# Reading a minibinder interface through its substitutions

The target is a bacterial short chain dehydrogenase.

Target sequence: MKYGVAGEYGRLDVLVNNAAVAAVGTVGDIGTADWRQVMSVVADGTFFMSRAALPHLRAVGGNIVNVGSVSGLGGDWGLAAYNAAKGAVVNLTHAMALDHGAEGVRVNAVHPSLTATEMATPVVESETAMAAFRQRIPMQRAAEPEEVADVIAFLASADARFVNGVQIPVDGGLRASSGQPRMF

Starting minibinder: MIIVLDTEAMARVIMEKLVDLLDDGKPPAVVDATEPWEDDPLELEENLVEGARRYLRVREEYLARKRAQ

Folding the sequences together gives this model.
């Protein structure tokens, strides 16, 4: 007898781990409660939901797409907890891809940067903030949510059937930089 | 200070794109956790079920909107 999602719907084909919160602060000034909340939602949430989903995904050859961040691939000023939590998602993606590939389950991640959600409107409409972002984003704009979703859907699809354990920035070229300021 | 990210809006966009791509009428479940997790297997399975319900609801609304166009 099947229980839960398999009992009610018969199958689970894709888990997308998308939930996240962030906290402002350096290691020197972020409170323990904020640290724990960011780690709980992002790192623990990815781990626990993936563990619960794995038996269902294994049964049908399903897959996991983790929504990470460029903040998991490199650091940011004043985002120590978020950097740590998204960094955990990066390496958990690797670990799960290695451990479950023989079971027919693929595990991949996308890493967005600035994305034009409603919450990002104050940043996207700020000329000062956008000038700073344009110094780092070769494509000179925020991604639309749909542009991030396009990459997630590709990874979830049969077109990605031999793609496993990848970390794909969806960042308009931000991560291609050495970190040196623009000299020319 | 906690910065709340706009993950529910992002989750809807992701689910609609998955509907377009996976068009066989069977529900893939997409789970978007917006609350701190409990390490309780029964609660985690209930979260998967709620994620699947949300996906099916989004699918129905999205497909209806497309037919009206």
């Amino acid at each position: 007898m099947k229980y839960g999602v398999a009992g009610e719907y018969g199958r689970l084909d894709v888990l997308v781990n998308n939930a996240a919160v962030a906290a402002v602060g350096t290691v020197g000034d972020i409170g323990t409660a904020d640290w724990r909340q960011v780690m709980s939602v992002v790192a623990d949430g990815t781990f626990f939901m993936s563990r619960a989903a794995l038996p269902h995904l294994r049964a049908v050859g399903g897959n996991i797409v983790n929504v990470g961040s460029v903040s998991g691939l490199g650091g940011d000023w004043g985002l120590a907890a978020y950097n740590a939590a998204k960094g955990a998602v990066v390496n958990l993606t690797h670990a799960m891809a290695l451990d479950h590939g023989a079971e027919g389950v693929r595990v991949n991640a996308v890493h967005p940067s600035l994305t034009a959600t409603e919450m990002a409107t104050p940043v996207v409409e700020s000329e000062t903030a956008m000038a700073a972002f344009r110094q780092r984003i070769p494509m000179q704009r925020a991604a639309e949510p749909e542009e991030v979703a396009d990459v997630i859907a590709f990874l979830a699809s049969a077109d990605a059937r031999f793609v496993n354990g990848v970390q794909i920035p969806v960042d308009g070229g931000l991560r291609a930089s050495s970190g040196q300021p623009r000299m020319f | 200070m906690i910065i709340v990210l706009d993950t529910e809006a992002m989750a809807r966009v992701i689910m609609e794109k998955l509907v377009d791509l996976l068009d066989d009428g069977k529900p893939p479940a997409v789970v978007d956790a917006t609350e701190p997790w409990e390490d309780d297997p029964l609660e985690l399975e209930e979260n998967l079920v709620e994620g699947a319900r949300r996906y099916l609801r989004v699918r129905e609304e999205y497909l209806a909107r497309k037919r009206a166009q």

All structures and outcomes here are computed predictions, so real binding may differ.

## 1. p.Ala11Ile and p.Glu45Asp

The binder variant combining p.Ala11Ile and p.Glu45Asp ranks far worse than the starting design, which remains the parent, the best design so far. In the parent, Ala11 in the first helix grazes target Asn18, while Glu45 in the second lies against target Gly4 and hydrogen bonds to His56 and the Val5 backbone.

The variant cannot be placed reliably on the target. Aspartate may be too short for those hydrogen bonds, or isoleucine too bulky, but the two effects are not separated.

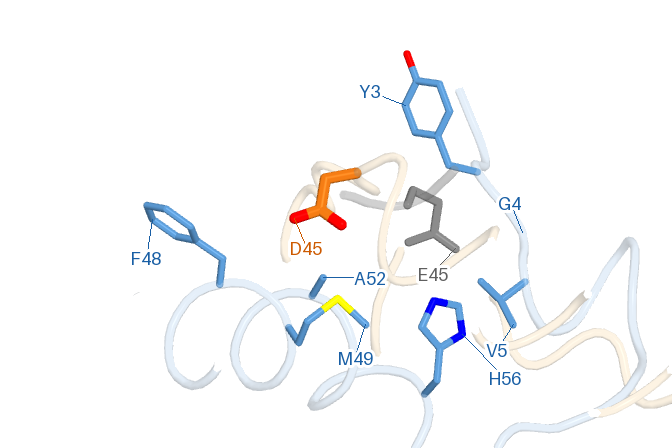
p.Glu45Asp, with the old side chain gray, the new one orange and target residues, including Gly4, Val5 and His56, blue. The close-ups each come from a single predicted structure, whose polar contacts are dashed; the text follows the consensus of the predictions, so the two can differ.

## 2. p.Leu18Ser

Predicted binding is far weaker with p.Leu18Ser. The parent's Leu18, in the first helix, rests against target Ala153. The model finds no convincing arrangement for the variant, plausibly because small, polar serine cannot cover this nonpolar spot as leucine does.

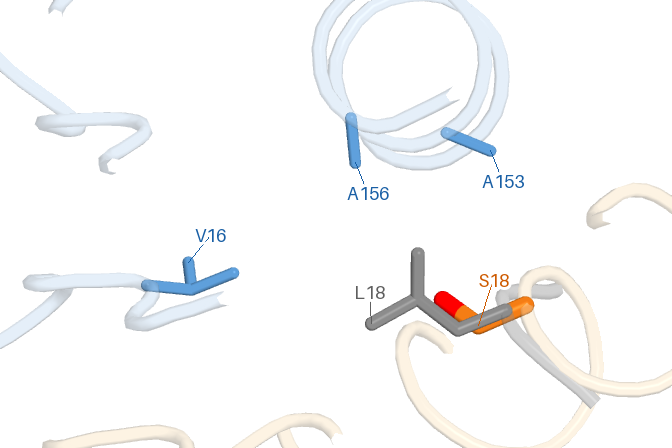
p.Leu18Ser beside target Val16, Ala153 and Ala156.

## 3. p.Lys17Leu

The calculation strongly disfavors p.Lys17Leu. Binder Lys17 stretches from the first helix across target Ala149 and Ala153 and forms a salt bridge with Asp150. Leucine offers hydrocarbon for the alanines but no charge for the aspartate, which may be why the variant's placement becomes uncertain.

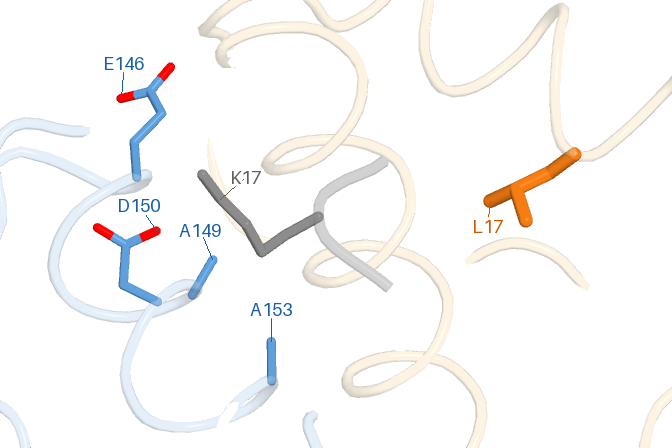
p.Lys17Leu overlaid on the parent's pose, with target Ala149, Asp150 and Ala153.

## 4. p.Met10Ala

The substitution p.Met10Ala brings a large predicted loss. Met10, also in the binder's first helix, fits against target Pro145 and Val148. The variant has no dependable modelled complex, but alanine's methyl group probably falls short of a surface that long, flexible methionine can reach.

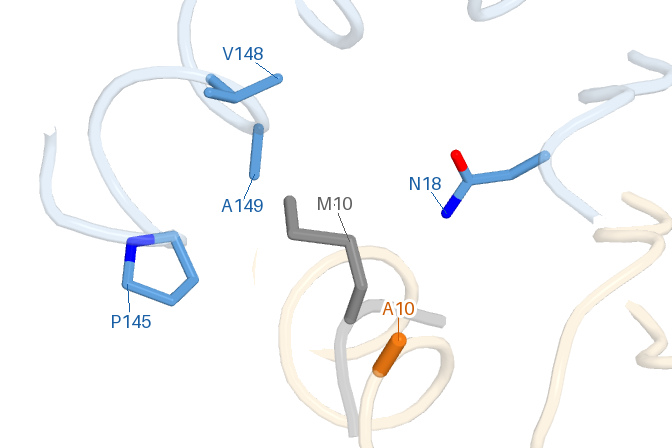
p.Met10Ala near target Asn18, Pro145, Val148 and Ala149.

## 5. p.Ala11Gln

With p.Ala11Gln, the design ranks worse. Like alanine, glutamine only brushes target Asn18, and the changes appear nearby. Binder Leu5 gains backbone hydrogen bonding with target Ala20, for example, while binder Asp6 loses its contact with target Thr117 and its hydrogen bond to the Glu118 backbone. The longer side chain seems to disturb its neighbors while adding little itself.

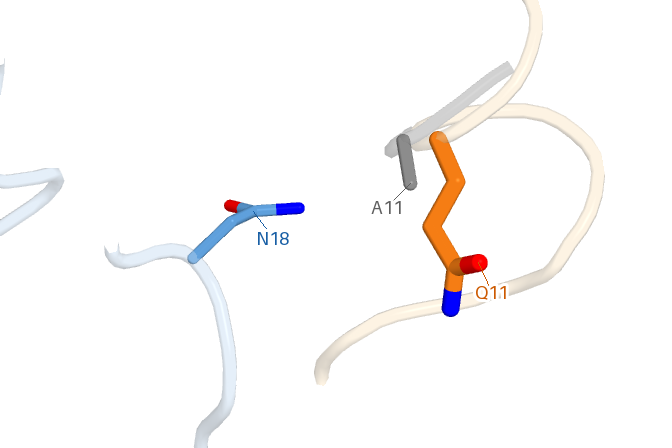
p.Ala11Gln next to target Asn18.

## 6. p.Leu56Phe

By the model, p.Leu56Phe is much less likely to bind. Leu56, in the binder's second helix, contacts target Tyr9. Aromatic rings can pair well, yet this variant settles into no trustworthy position, perhaps because rigid phenylalanine does not fit the space that leucine occupies.

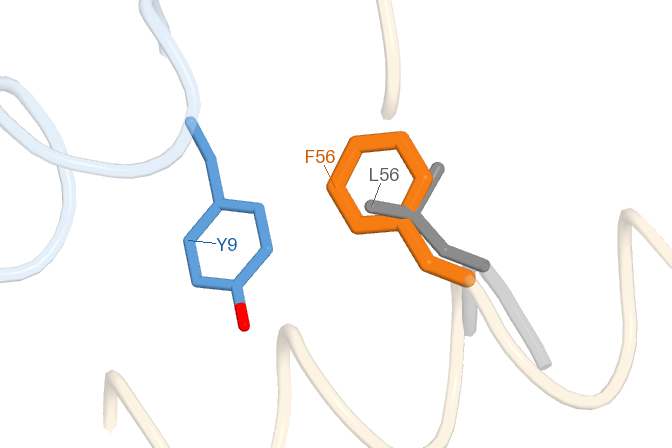
p.Leu56Phe alongside target Tyr9.

## 7. p.Ala52Ile

The p.Ala52Ile variant ranks better and becomes the parent. From the binder's second helix, Ala52 reaches only target Tyr9, whereas isoleucine also reaches Val5 and Leu12. The branched side chain likely fills a hydrophobic space that alanine leaves open. Elsewhere, the shifts include binder Pro28 meeting target Val14 and binder Leu5 leaving target Val21.

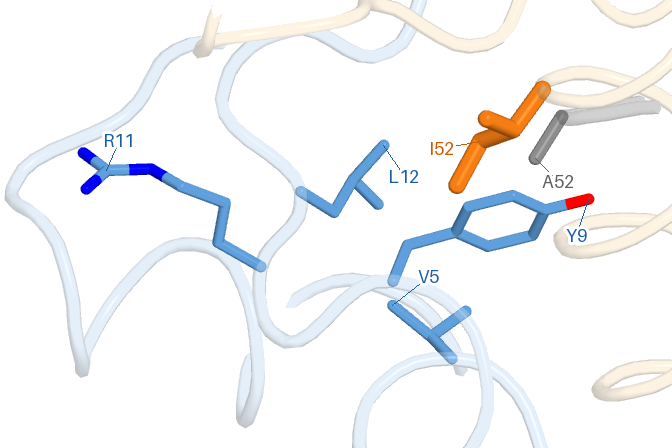
p.Ala52Ile among target Val5, Tyr9, Arg11 and Leu12.

## 8. p.Leu44His and p.Val49Trp

Together, p.Leu44His and p.Val49Trp weaken predicted binding relative to the new parent. Both sit in the binder's second helix. His44 keeps leucine's contact with target Phe48, while Trp49 keeps target Val5 and trades Gly4 for Glu8 and Tyr9. Binder Leu42 and Glu45 both lose hold of target Tyr3.

Tryptophan may nudge the helix away, or histidine may be too polar for its site. Either substitution could be responsible.

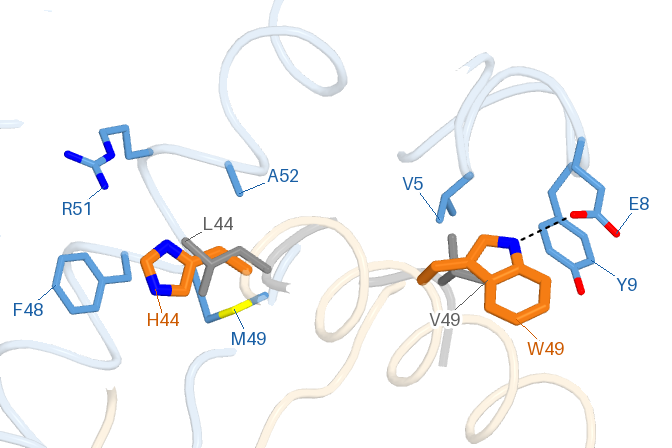
p.Val49Trp and p.Leu44His, with target residues including Val5, Glu8, Tyr9 and Phe48.

## 9. p.Glu45Leu

A large predicted loss follows p.Glu45Leu. The parent's Glu45 lies along target Tyr3 and Gly4, hydrogen bonding to His56 and the Val5 backbone. Leucine's side chain can form neither bond, and the variant's position is unresolved. Together with the aspartate in variant 1, which is not tested alone, this suggests that the site needs both reach and a hydrogen bond acceptor.

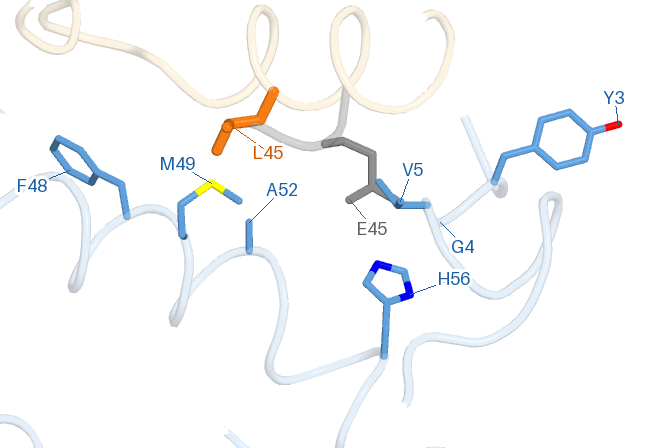
p.Glu45Leu amid target residues including Tyr3, Gly4, Val5 and His56.

## 10. p.Asp39Ile

The design ranks far worse with p.Asp39Ile. Asp39, in the loop before the binder's second helix, touches target Phe48 and forms a salt bridge with Arg51. Isoleucine might suit the ring but cannot pair with arginine, a likely reason that the model yields no reliable complex.

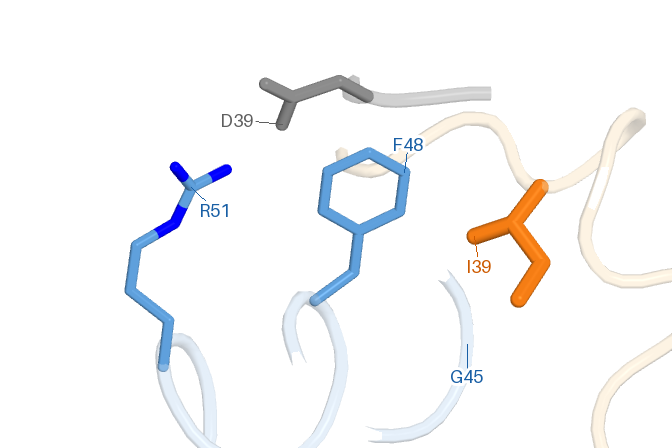
p.Asp39Ile superimposed on the parent's pose, with target Gly45, Phe48 and Arg51.

## 11. p.Leu5Tyr

The substitution p.Leu5Tyr is heavily disfavored by the calculation. Leu5, in the loop after the binder's first strand, nestles against target Ala20 and Tyr82. Tyrosine's larger ring and polar tip may be hard to accommodate there, though the variant's placement is too uncertain to confirm a clash.

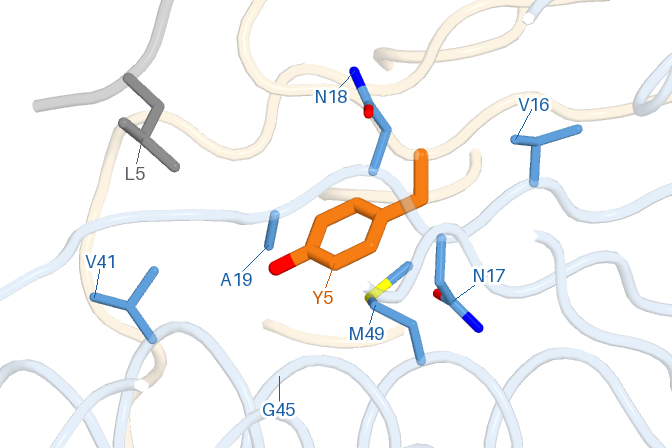
p.Leu5Tyr overlaid on the parent's pose, with target residues including Asn18, Ala19, Val41 and Met49.

## 12. p.Lys17Arg and p.Asp32Val

Predicted binding is stronger with p.Lys17Arg and p.Asp32Val, and both carry forward. Binder Arg17 preserves the salt bridge to target Asp150 and the contact with Ala149, but gives up Ala153. In the binder's second strand, Asp32 touches target Asn18, whereas Val32 meets target Val16. Binder Leu5, Thr7 and Met10 also pick up target Val21, Ala19 and Thr117, respectively.

Valine suits strands and nonpolar neighbors, and arginine retains the charge that variant 3 removes. Either substitution, or both, could supply the gain.

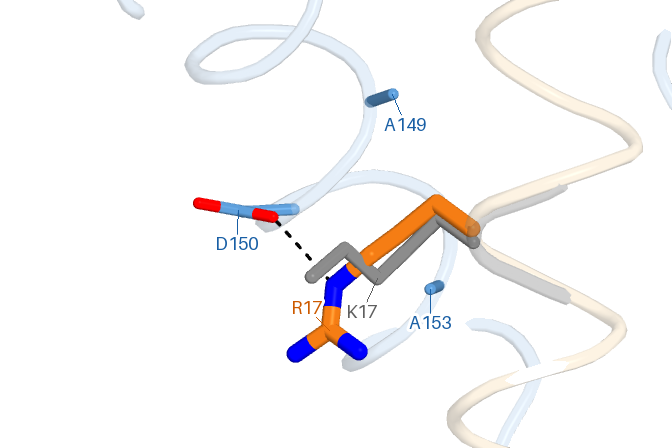
p.Lys17Arg facing target Ala149, Asp150 and Ala153.

## 13. p.Val32Met

Against this parent, p.Val32Met ranks worse. Binder Met32 keeps target Val16 and adds Asn18, while binder Ala33 gains target Met49 and binder Thr7 loses target Ala19. These contacts do not readily explain the loss. Compact, branched valine may simply support the strand better.

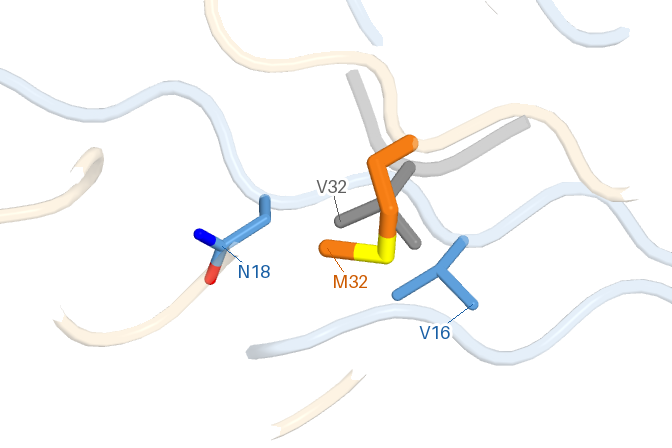
p.Val32Met beside target Val16 and Asn18.

## 14. p.Pro28Val

Predicted binding is essentially unchanged by p.Pro28Val, so the parent keeps proline. This binder loop position switches its contact from target Asp13 to Val14. Nearby, binder Lys26 and Pro27 reach target Arg11, while contacts such as binder Leu22 with target Ala156 disappear. The gains and losses may roughly cancel.

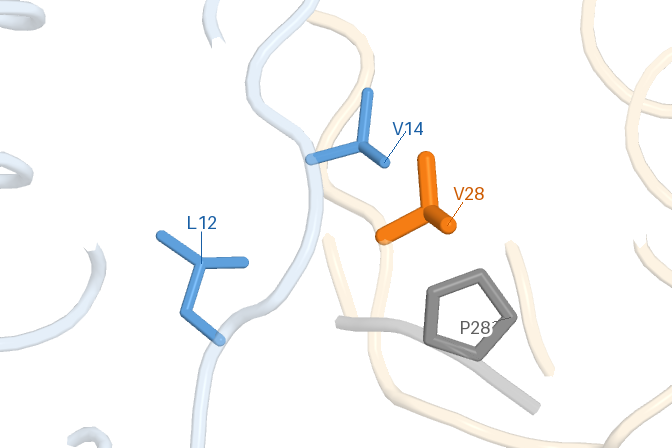
p.Pro28Val near target Leu12 and Val14, with the parent laid onto the variant's pose.

## 15. p.Ala29Asp

The model makes p.Ala29Asp less likely to bind. Ala29, in the binder's second strand, touches target Arg11 and pairs through its backbone with target Asp13 and Val14. Aspartate preserves all of this but brings a negative charge close to Asp13, and that repulsion probably outweighs any attraction to Arg11.

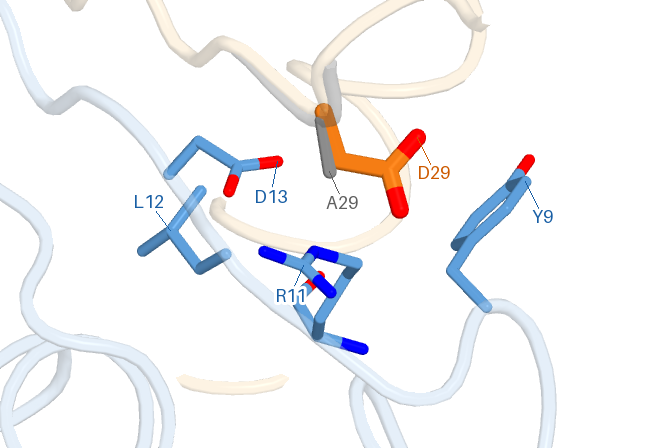
p.Ala29Asp with target Tyr9, Arg11, Leu12 and Asp13.

## 16. p.Asp6Leu and p.Val49Leu

Combining p.Asp6Leu with p.Val49Leu gives a predicted loss. In the binder's first loop, Asp6 contacts target Thr117 and Met119, but Leu6 finds no lasting partner, and neighboring Thr7 loses target Ala19 and Ala20. Binder Leu49 keeps target Gly4 and Val5 and adds Glu8 and Tyr9.

The loosened loop is a plausible cause. However, variant 8 also enlarges position 49 and ranks worse, so a cost there remains possible.

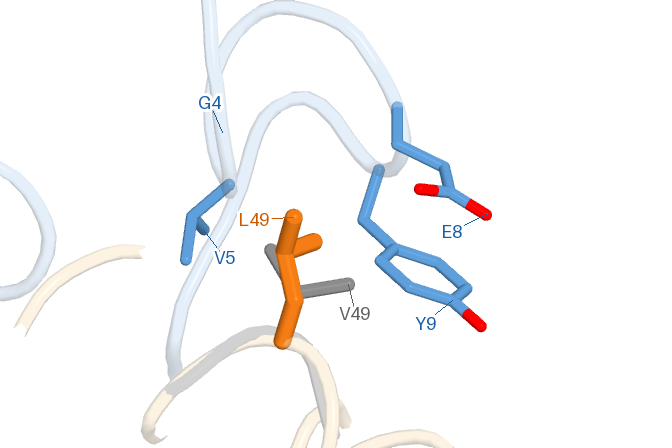
p.Val49Leu against target Gly4, Val5, Glu8 and Tyr9.

## 17. p.Trp37Ala

The calculation favors p.Trp37Ala, which joins the parent. Trp37, in the loop after the binder's second strand, touches target Met49. Alanine keeps that contact and adds target Phe48, while binder Leu44 gains target Ala52. Removing the bulky ring may let the loop and the adjoining helix sit closer to the target.

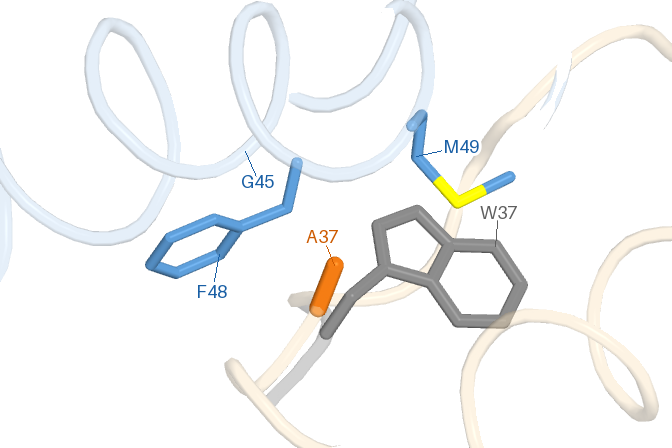
p.Trp37Ala near target Gly45, Phe48 and Met49.

## 18. p.Leu44Lys

With p.Leu44Lys, predicted binding is far weaker, and the parent stands. At this site in the binder's second helix, leucine and lysine both contact target Phe48 and Ala52, so the partners alone do not explain the drop. Placing a charge against a nonpolar surface is probably costly, a reading consistent with the polar histidine in variant 8.

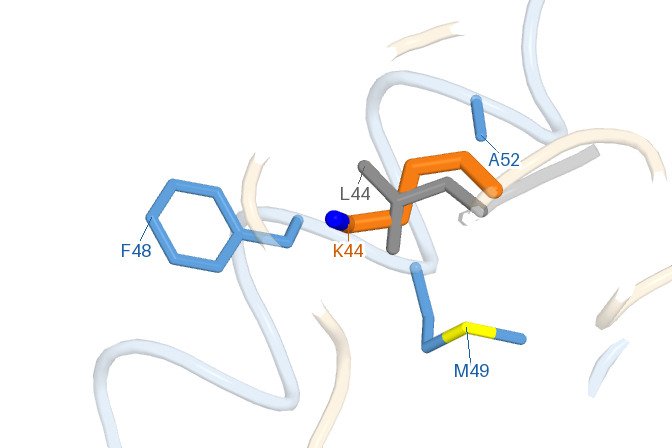
p.Leu44Lys beside target Phe48, Met49 and Ala52.

## What this target wants from a binder

The best design is variant 17, carrying p.Lys17Arg, p.Asp32Val, p.Trp37Ala and p.Ala52Ile. It ranks far better than the start, and its interface is predicted with confidence.

Final sequence: MIIVLDTEAMARVIMERLVDLLDDGKPPAVVVATEPAEDDPLELEENLVEGIRRYLRVREEYLARKRAQ

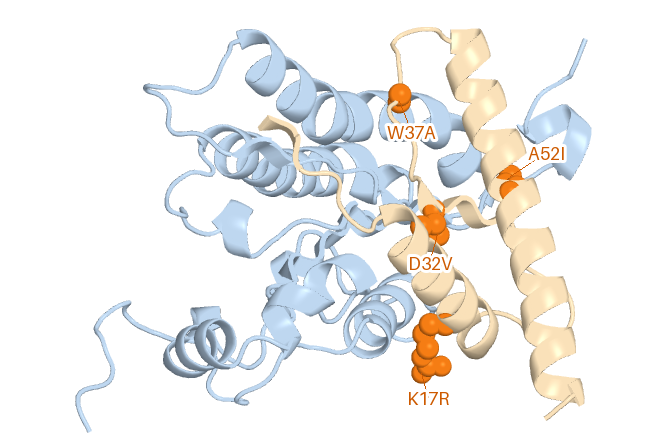
The whole final complex, with the target pale blue, the binder pale orange and side chains that differ from the start as orange spheres.

The predictions favor a binder that combines backbone pairing with well-fitted hydrophobic side chains. Binder Met1 and Ile3 pair with target Val24 and Ala22, while binder Ala29, Val31 and Ala33 pair along the target stretch from Asp13 to Ala19. In that second binder strand, the model prefers uncharged alanine to aspartate at 29, and valine to methionine at 32.

The favored nonpolar residues are binder Leu5 by target Tyr82, binder Met10 by target Pro145 and Val148, and binder Leu18 by target Ala153. On the binder's second helix, they are Leu44 by target Phe48, and Ile52 and Leu56 around target Tyr9. The preferred size depends on the site: position 52 benefits from growing beyond alanine, whereas alanine ranks best of the residues tried at 11 and 37.

The predictions also favor specific polar anchors on the binder: a positive charge at 17 for target Asp150, aspartate at 39 for target Arg51, and glutamate at 45 for target His56 and the Val5 backbone. Binder Asp6, which hydrogen bonds to target Thr117 and the adjoining backbone in the final design, may belong with them, though it is never changed alone. By the model, the changes to avoid are making these anchors hydrophobic, shrinking Met10, putting polar residues at 18 or 44, and replacing the leucines at 5 or 56 with aromatic rings.